# Fitting an antibody to a bacterial dehydratase

A protein surface that mixes charged side chains, small hydrophobic patches and exposed backbone poses an awkward problem: a binder has to cover the greasy parts while giving buried polar groups partners to replace the water they lose. Here that surface belonged to a putative pterin-4-alpha-carbinolamine dehydratase from Dinoroseobacter shibae, and the binder was an antibody Fv.

Target sequence: MAQKLDDSTRDEHLAPLMRAGWEMVEGRDAIKKTFVFGDFTEAFAFMTGTALWAEKWDHHPEWSNVYKTVEVTLTTHDVGGLSELDIKLASKMDNLA

Starting antibody: VH: QITLKESGPTLVKPTQTLTLTCTFSGFSLSTSTAAVSWIRQPPGKALEWLALINYNDKKYNNPSLKSRLTVTKDTSKNQVVLTMTNMDPVDTATYYCAREKVLIGFQYWGQGTLVTVSS VL: DIQMTQSPSSLSTSVGDRVTITCRASQGIFDNLAWYQQKPGKAPKLLIYEASTLASGVASRFSGSGSGTDFTFTISSLQPEDVATYFCQQSSSLPLTFGQGTKLEIK

Co-folded model of the target and the binder:
């Protein structure tokens, strides 16, 4: 179903996310971003909204929450790296934040 | 609730430096994942993106105007400032500031300010 | 720079008609495309992002489709309040670039 990003176009496909504050994880084909909210309720609402889309797309983030901070890592385990699903979920998370 | 407003001079002489301030409310560049961009529109022409500054203080300028543009922010005042040097009559345009989420686009715009460059 | 070319440059049609506007990117932009409406003297209003996602509060008669280089914006049934200029915009690479616009009028 999901395909690993094509080596020839992946940098171009990822560039907008890097511009939006996503970073490559060292030693792993994954992207990460830290979201900081005004309080816990906003952080939890963000996670709840993300969860709805994660469940719809059957594509779930690796994430943790401490108070108003949510740390996110996205990758596609089935393909051993980044796929289009990671890009779409990242974009959705930026929109929800 | 989210608003942006441009302020600054409306008439500038050729070669002068333009300084425009975007004052916004309803969000903060210190706690959100948003950016503020400057975009201009010459009368009857297409919009042209000028520059942006992100919540994480990264800045990007349109290469066609590269050394002429400076963008800065003051998060305590909810302000973003555009400075554009060596103005020319071709720079006559309505200047907007707008809030962006990079892959989403510009959902919130200021009303715009017309800057006329003439002798 | 990625050039965005819209067609047509102007269009005059009747209330209730289906309107189609196209936008072509000079190179692939995936689905990183937005559509805006701009009325005289006003700032643009975001209608569609990611090629096909309707922005919050935007009427369901507006829609978008496409990916890569060729994109289509549609108004399913034109209303009087839809008289405006419509622009596409790519967000795939800097500088961000806009189409030249399509002026929509009612006959």
């Amino acid at each position: 179903m999901a395909q690993k990003l094509d080596d020839s176009t992946r940098d171009e496909h990822l560039a907008p996310l890097m511009r939006a504050g996503w970073e490559m994880v060292e030693g792993r084909d994954a992207i990460k971003k830290t979201f900081v909210f005004g309080d816990f309720t906003e952080a939890f609402a963000f996670m709840t909204g993300t969860a709805l889309w994660a469940e719809k797309w059957d594509h779930h983030p690796e994430w943790s929450n401490v108070y108003k901070t949510v740390e996110v890592t996205l990758t596609t385990h089935d393909v051993g790296g980044l796929s289009e699903l990671d890009i779409k979920l990242a974009s959705k998370m930026d929109n929800l934040a | 609730q989210i608003t942006l407003k441009e302020s600054g001079p409306t008439l500038v002489k050729p070669t002068q430096t333009l300084t425009l301030t975007c004052t916004f409310s309803g969000f903060s560049l210190s706690t959100s994942t948003a950016a503020v961009s400057w975009i201009r529109q010459p009368p009857g022409k297409a919009l042209e993106w000028l520059a942006l500054i992100n919540y994480n203080d990264k800045k990007y300028n349109n290469p066609s105007l590269k050394s002429r543009l400076t963008v800065t922010k003051d998060t305590s005042k909810n302000q973003v400032v555009l400075t554009m040097t060596n103005m020319d009559p071709v720079d006559t345009a309505t200047y907007y500031c707008a809030r962006e989420k990079v892959l989403i686009g510009f959902q919130y715009w200021g009303q715009g300010t017309l800057v006329t460059v003439s002798s | 720079d990625i050039q965005m070319t819209q067609s047509p440059s102007s269009l005059s049609t009747s209330v209730g008609d289906r309107v189609t506007i196209t936008c072509r990117a000079s190179q692939g932009i995936f689905d990183n495309l937005a559509w805006y409406q701009q009325k005289p003297g006003k700032a643009p209003k975001l209608l569609i992002y990611e090629a096909s996602t309707l922005a919050s509060g935007v009427a369901s008669r507006f829609s978008g489709s496409g990916s890569g280089t060729d994109f289509t914006f549609t108004i399913s049934s034109l209303q009087p309040e839809d008289v405006a200029t419509y622009f596409c915009q790519q967000s795939s690479s800097l500088p961000l670039t806009f189409g030249q616009g399509t002026k929509l009028e009612i006959k």

All structures and binding effects described here were computed, not measured in a laboratory. Antibody residues are marked HC (heavy chain) or LC (light chain), and unmarked residues belong to the target. Numbering is sequential along each chain.

## HC Leu103Tyr and LC Asp31Ser/Ser93Gly/Leu94Glu

With the starting antibody as the baseline, these substitutions lowered predicted affinity. HC Tyr103 reached further across the target's helices to Leu17 and Ile87, and hydrogen-bonded to the His13 backbone. LC Glu94 formed a salt bridge with Arg19. However, hydrogen bonds from HC Lys101 to Asp94 and from LC Glu50 to target Ser91 disappeared, which may have outweighed the gains.

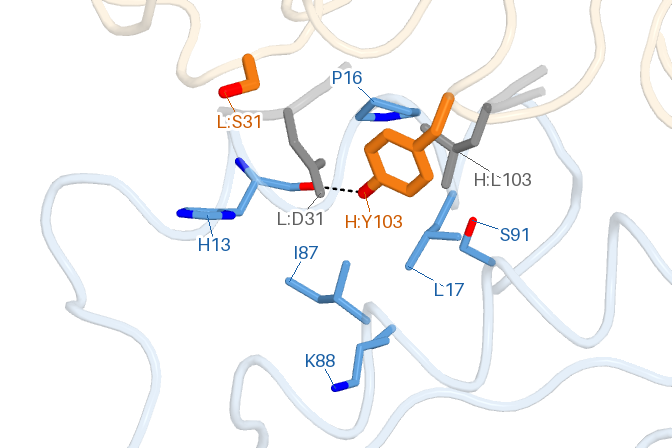
HC Leu103Tyr and LC Asp31Ser, with old side chains in gray, new ones in orange, and target residues including His13, Leu17 and Ile87 in blue. Each close-up shows one of several predicted models, with close polar atoms joined by dashes; some don't hold up in repeat predictions, and the text doesn't count them.

## HC Lys101Val and LC Phe30Leu/Glu50Ile

The computed verdict on this variant was strongly unfavorable. HC Lys101, in CDR-H3, had hydrogen-bonded to the backbone of Asp94, Asn95 and Ala97, something a valine side chain cannot do. LC Ile50 likewise gave up the bond to target Ser91, while LC Leu30 kept the same neighbors. The lost polar contacts were a plausible cause.

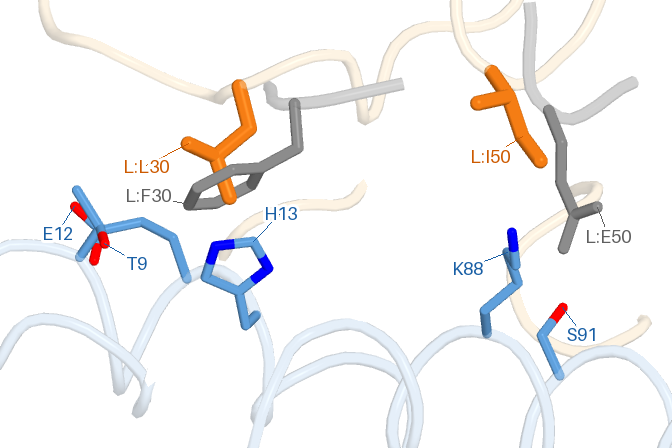
LC Phe30Leu/Glu50Ile with target Thr9, Glu12, His13 and Ser91.

## HC Ile104His and LC Asp31Trp/Ser92Val/Leu94Tyr

With these changes, modelled binding weakened sharply. HC Ile104 had rested against Asn95, and LC Leu94 against Arg19. The variant could not be placed reliably on the target, so there were no new contacts to explain the loss.

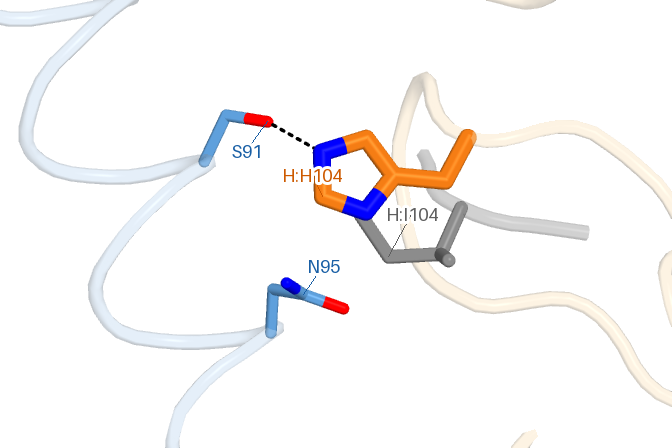
HC Ile104His with target Ser91 and Asn95.

## HC Leu103Tyr and LC Ser91Ala/Leu94Asp

Relative to the starting antibody, still the current lead, this set left predicted affinity about level. HC Tyr103 again reached Leu17 and Ile87, and LC Asp94 paired with the positive charge of Arg19. But the antibody shifted, and LC Ala91 lacked the earlier backbone bond to Arg19. Gains and losses apparently cancelled, and the variant was not kept.

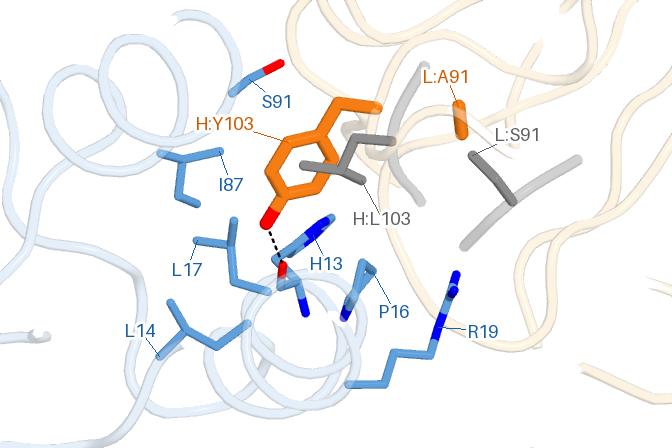
HC Leu103Tyr and LC Ser91Ala with target His13, Leu17, Arg19 and Ile87.

## HC Leu103Phe and LC Phe30Leu/Ser91Leu/Ser92Ala

For this combination, the binding prediction was favorable, and it became the current lead. HC Phe103 kept leucine's contacts with target Pro16 and Ser91 and added Leu17, a natural partner for a hydrophobic ring. In CDR-L3, LC Leu91 preserved a backbone hydrogen bond to Arg19 and LC Ala92 gained one. HC Ser32 also engaged Phe35 and Val36, although LC Leu30 let go of Thr9. No single substitution could be given the credit.

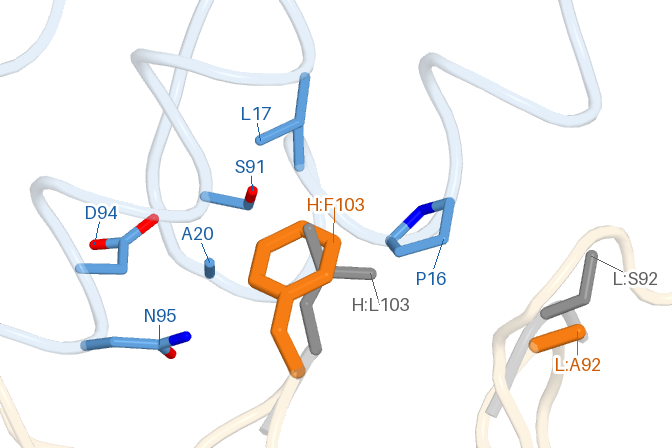
HC Leu103Phe and LC Ser92Ala with target Pro16, Leu17 and Ser91.

## HC Glu100Tyr/Val102Leu/Ile104Leu and LC Glu50Lys

Predicted binding fell steeply with these substitutions. The larger HC Leu102 reached Leu17 and Asp94, but HC Phe103 lost Leu17 and HC Leu104 only grazed Asn95, suggesting that neighboring CDR-H3 residues competed for room. Replacing both glutamates also made the antibody more positive, though neither had been making a firm contact.

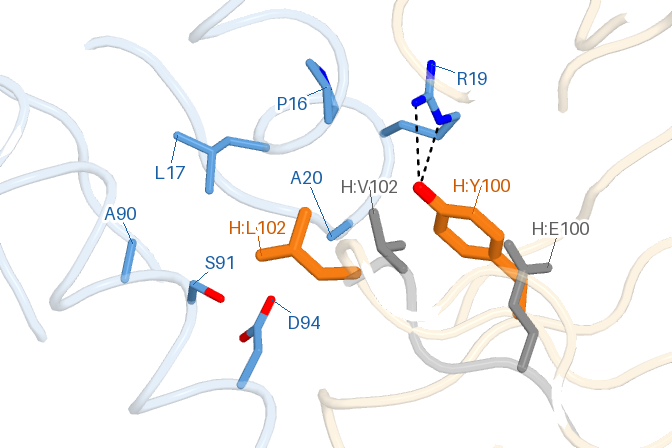
HC Glu100Tyr/Val102Leu with target Leu17, Arg19, Ala20 and Asp94.

## HC Tyr60Asn/Phe103His and LC Ala92Met/Leu96Phe

Compared with the current lead, this variant had much lower computed affinity. HC His103 hydrogen-bonded to target Ser91 but lost Leu17, while LC Met92 exchanged the backbone bond to Arg19 for contact with Glu12. New packing between LC Phe96 and Arg19 seemingly did not compensate.

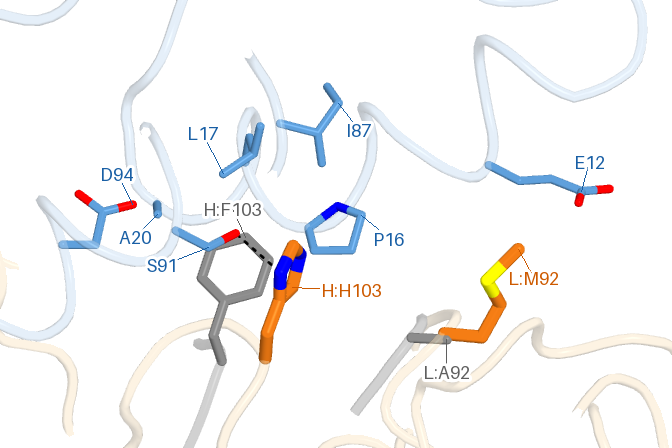
HC Phe103His and LC Ala92Met with target Glu12, Leu17 and Ser91.

## HC Thr33Val/Val102Ile/Phe103Tyr and LC Leu30Phe

Here the modelled verdict was strongly unfavorable. HC Tyr103 retained the ring's packing, and LC Phe30 added contacts. The cost may have lain elsewhere: HC Ile102 no longer touched Arg19, HC Ser32 lost Phe35 and Val36, and HC Lys101 lost its bond to Ala97.

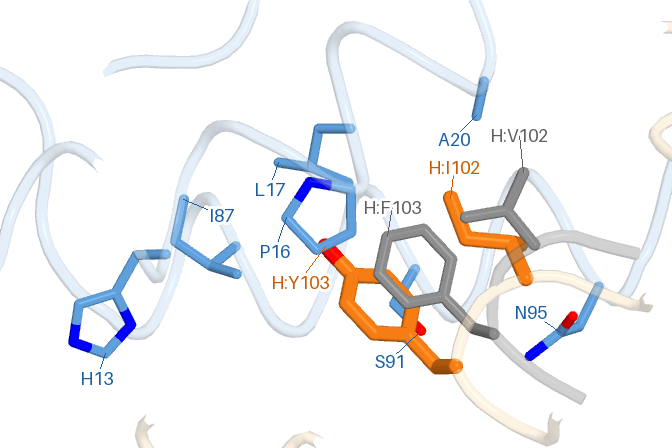
HC Val102Ile/Phe103Tyr with target Pro16, Leu17, Ala20 and Ser91.

## HC Thr33Val/Ala35Ile/Asn56Lys/Val102Thr

With this set, predicted binding improved, and the variant became the current lead. Threonine is close to valine in size but carries a hydroxyl. As the antibody settled into a shifted position, HC Thr102 stayed against Ala20 and hydrogen-bonded to Asp94 and, through its backbone, to Asn95. HC Ile35 reached Ala20, HC Val33 moved from Ala97 to Asp94, and HC Lys56 formed a salt bridge with Glu23. Any of these could have contributed.

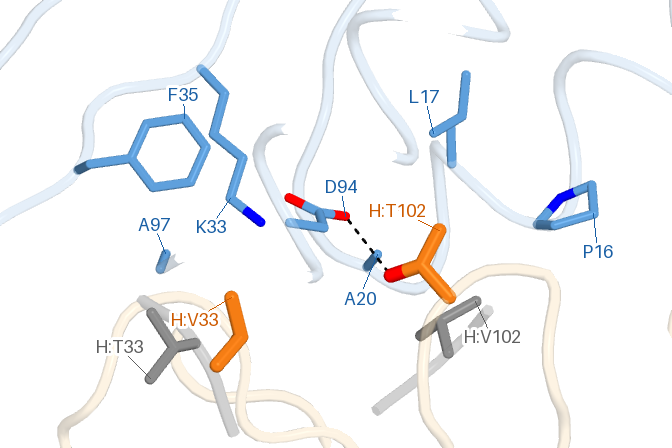
HC Thr33Val/Val102Thr with target Ala20, Asp94 and Ala97.

## HC Thr31Ser/Tyr60Phe and LC Pro95Ser

Against that new baseline, these substitutions raised predicted affinity and were carried forward. The ring at HC position 60, now without its hydroxyl, moved from Arg19 to Met18. Neither new serine made steady contact, but hydrogen bonds appeared between HC Tyr55 and Thr34, LC Gln27 and Glu12, and LC Ser93 and Arg19. Removing the rigid proline may have let CDR-L3 settle differently.

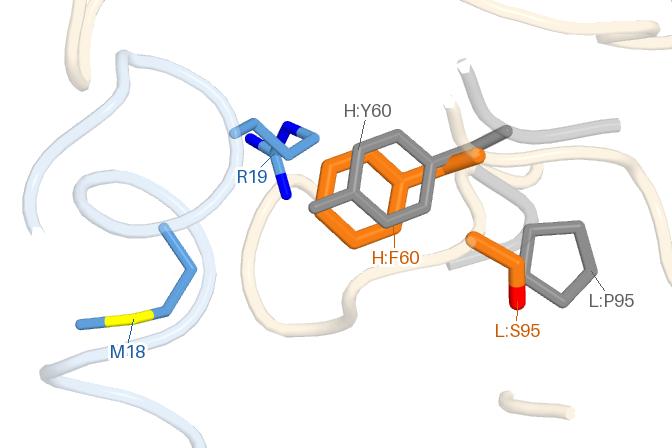
HC Tyr60Phe and LC Pro95Ser with target Met18 and Arg19.

## HC Tyr55Leu and LC Ala92His/Ser93Ile/Leu94Trp

The binding prediction for this variant was strongly unfavorable. HC Leu55 touched Gly21 in place of Lys33 and Thr34. The bulkier CDR-L3 still reached Glu12, Ala15 and Arg19, but HC Ser32, HC Thr102 and LC Gln27 lost hydrogen bonds. Although others formed, the extra bulk may have disturbed the wider fit.

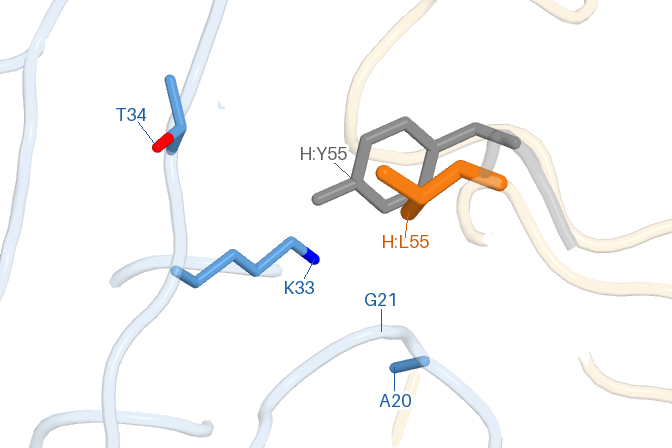
HC Tyr55Leu with target Gly21, Lys33 and Thr34.

## HC Ile35Val/Tyr55Phe/Glu100Asp and LC Leu94Ile

With these conservative changes, computed binding weakened. HC Asp100 preserved a salt bridge to Arg19, and LC Ile94 stayed against Ala15. The shorter HC Val35 lost Arg19, HC Phe55 lacked the bond to Thr34, and HC Thr102 lost its bond to Asn95. Small losses may have added up.

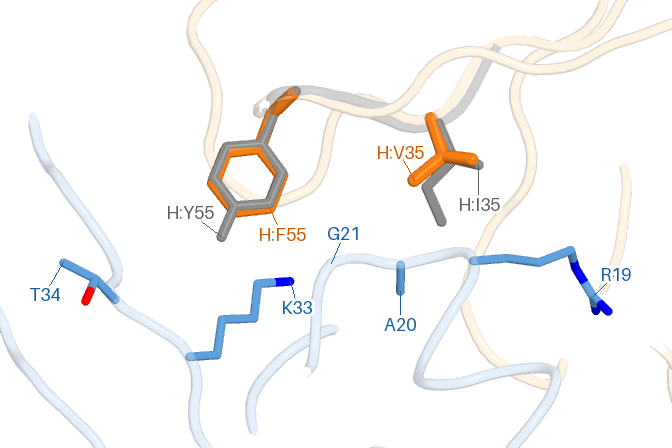
HC Ile35Val/Tyr55Phe with target Arg19, Ala20, Lys33 and Thr34.

## HC Tyr55Ala/Lys101Gln and LC Asp31Ser/Leu94Asp

This variant kept predicted affinity near that of the current lead, which stayed in place. HC Ala55 abandoned Lys33 and Thr34, suggesting that the tyrosine was dispensable and that its loss alone did not explain the previous two results. HC Lys101 by now only brushed Asn95, as did the glutamine replacing it.

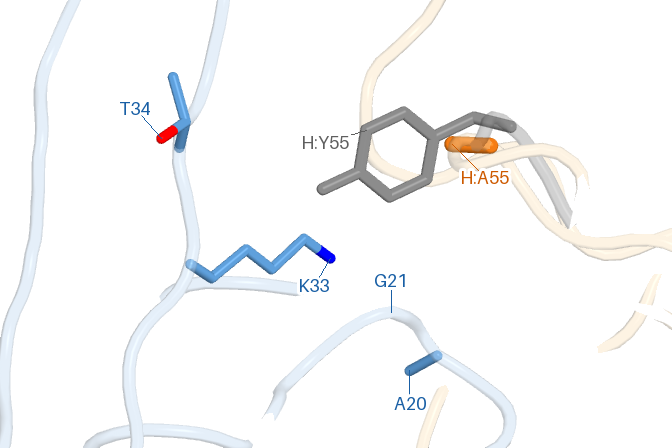
HC Tyr55Ala with target Gly21, Lys33 and Thr34.

## HC Lys56Asn/Phe60Tyr/Phe103Tyr and LC Ser93Gly

The modelled verdict on this combination was neutral, and it was not adopted. HC Asn56 gave up the Glu23 salt bridge, while HC Tyr103 kept the ring's packing and added a bond to the His13 backbone, possibly an even trade. HC Tyr60 returned to Arg19. LC Gly93 retained its backbone bond to that arginine, which needed no side chain.

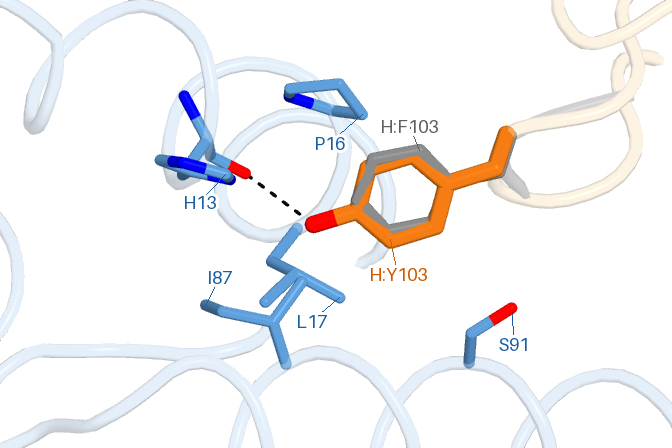
HC Phe103Tyr with target His13, Pro16, Leu17, Ile87 and Ser91.

## HC Asn54Trp/Glu100Tyr/Thr102Tyr and LC Leu30Asn

With these substitutions, expected binding dropped sharply, and no dependable binding geometry emerged. Large aromatics replaced HC Asn54 and HC Glu100, both polar partners of Arg19, as well as the compact HC Thr102. Crowding and lost polar bonds were plausible causes.

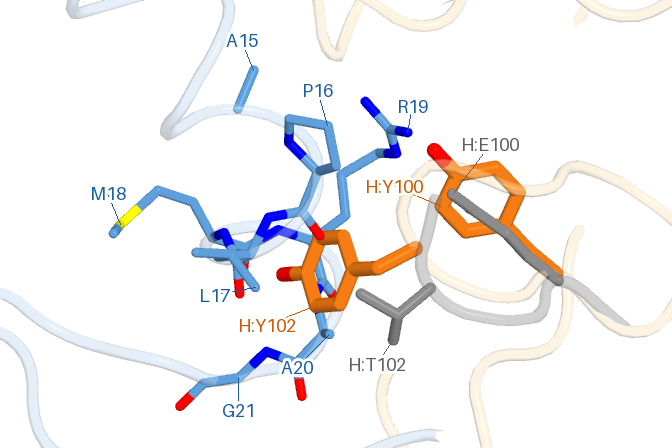
HC Glu100Tyr/Thr102Tyr overlaid on the current lead's pose, with target Pro16, Arg19 and Ala20.

## HC Ser32Thr/Leu52Phe/Phe60Pro/Thr102Asp

Set against the current lead, these changes greatly lowered predicted affinity. The original residues had touched the Lys33 to Val36 strand, Met18, Arg19 and Asp94, but the variant's placement was too uncertain to assign contacts. Repulsion between HC Asp102 and target Asp94 was one possibility, and distortion of CDR-H2 by proline another.

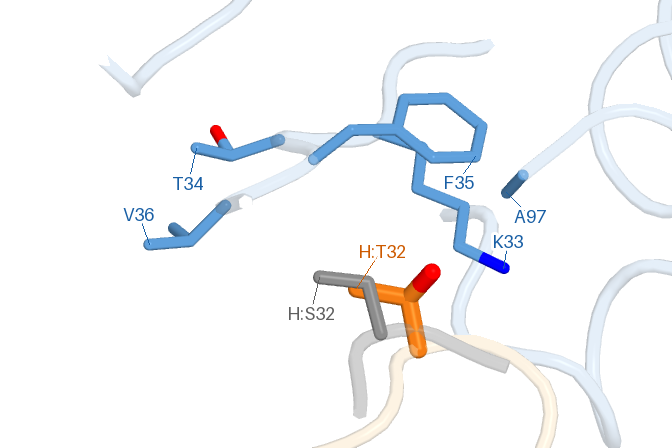
HC Ser32Thr with target Lys33, Phe35 and Val36.

## The resulting design

The best design combined HC Thr31Ser/Thr33Val/Ala35Ile/Asn56Lys/Tyr60Phe/Val102Thr/Leu103Phe with LC Phe30Leu/Ser91Leu/Ser92Ala/Pro95Ser. It was predicted to bind far better than the starting antibody, with a confidently modelled interface.

Final sequence: VH: QITLKESGPTLVKPTQTLTLTCTFSGFSLSSSVAIVSWIRQPPGKALEWLALINYKDKKFNNPSLKSRLTVTKDTSKNQVVLTMTNMDPVDTATYYCAREKTFIGFQYWGQGTLVTVSS VL: DIQMTQSPSSLSTSVGDRVTITCRASQGILDNLAWYQQKPGKAPKLLIYEASTLASGVASRFSGSGSGTDFTFTISSLQPEDVATYFCQQLASLSLTFGQGTKLEIK

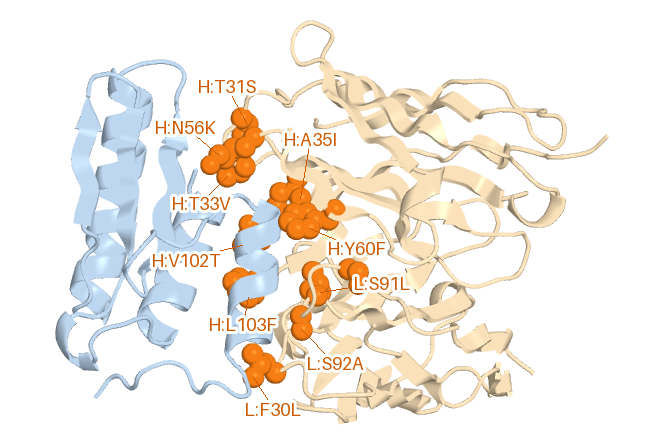
The final complex, with the target in pale blue, the antibody in pale orange and the substituted side chains as orange spheres.

## What this target wants

The predictions favored an aromatic ring at HC 103, lying across target Pro16, Leu17, Ile87 and Ser91. Phenylalanine served, and tyrosine appeared tolerable. Beside it, they favored a compact, neutral hydrogen-bonding residue, HC Thr102, facing Asp94 and Asn95.

They also favored surrounding Arg19 with a negative charge from HC Glu100, hydrophobic packing from HC Ile35, HC Leu52 and LC Leu96, and hydrogen bonds from HC Asn54 and the CDR-L3 backbone. At the edges, the small HC Ser32 met the target's strand, and LC Leu30 covered Thr9, Glu12 and His13. HC Tyr55 and HC Lys56 looked more negotiable.

The computed results argued against bulk or negative charge at HC 102, tyrosine at HC 100, and residues larger than alanine or serine at LC 92. Because every substitution came with others, these preferences describe combinations more securely than individual residues.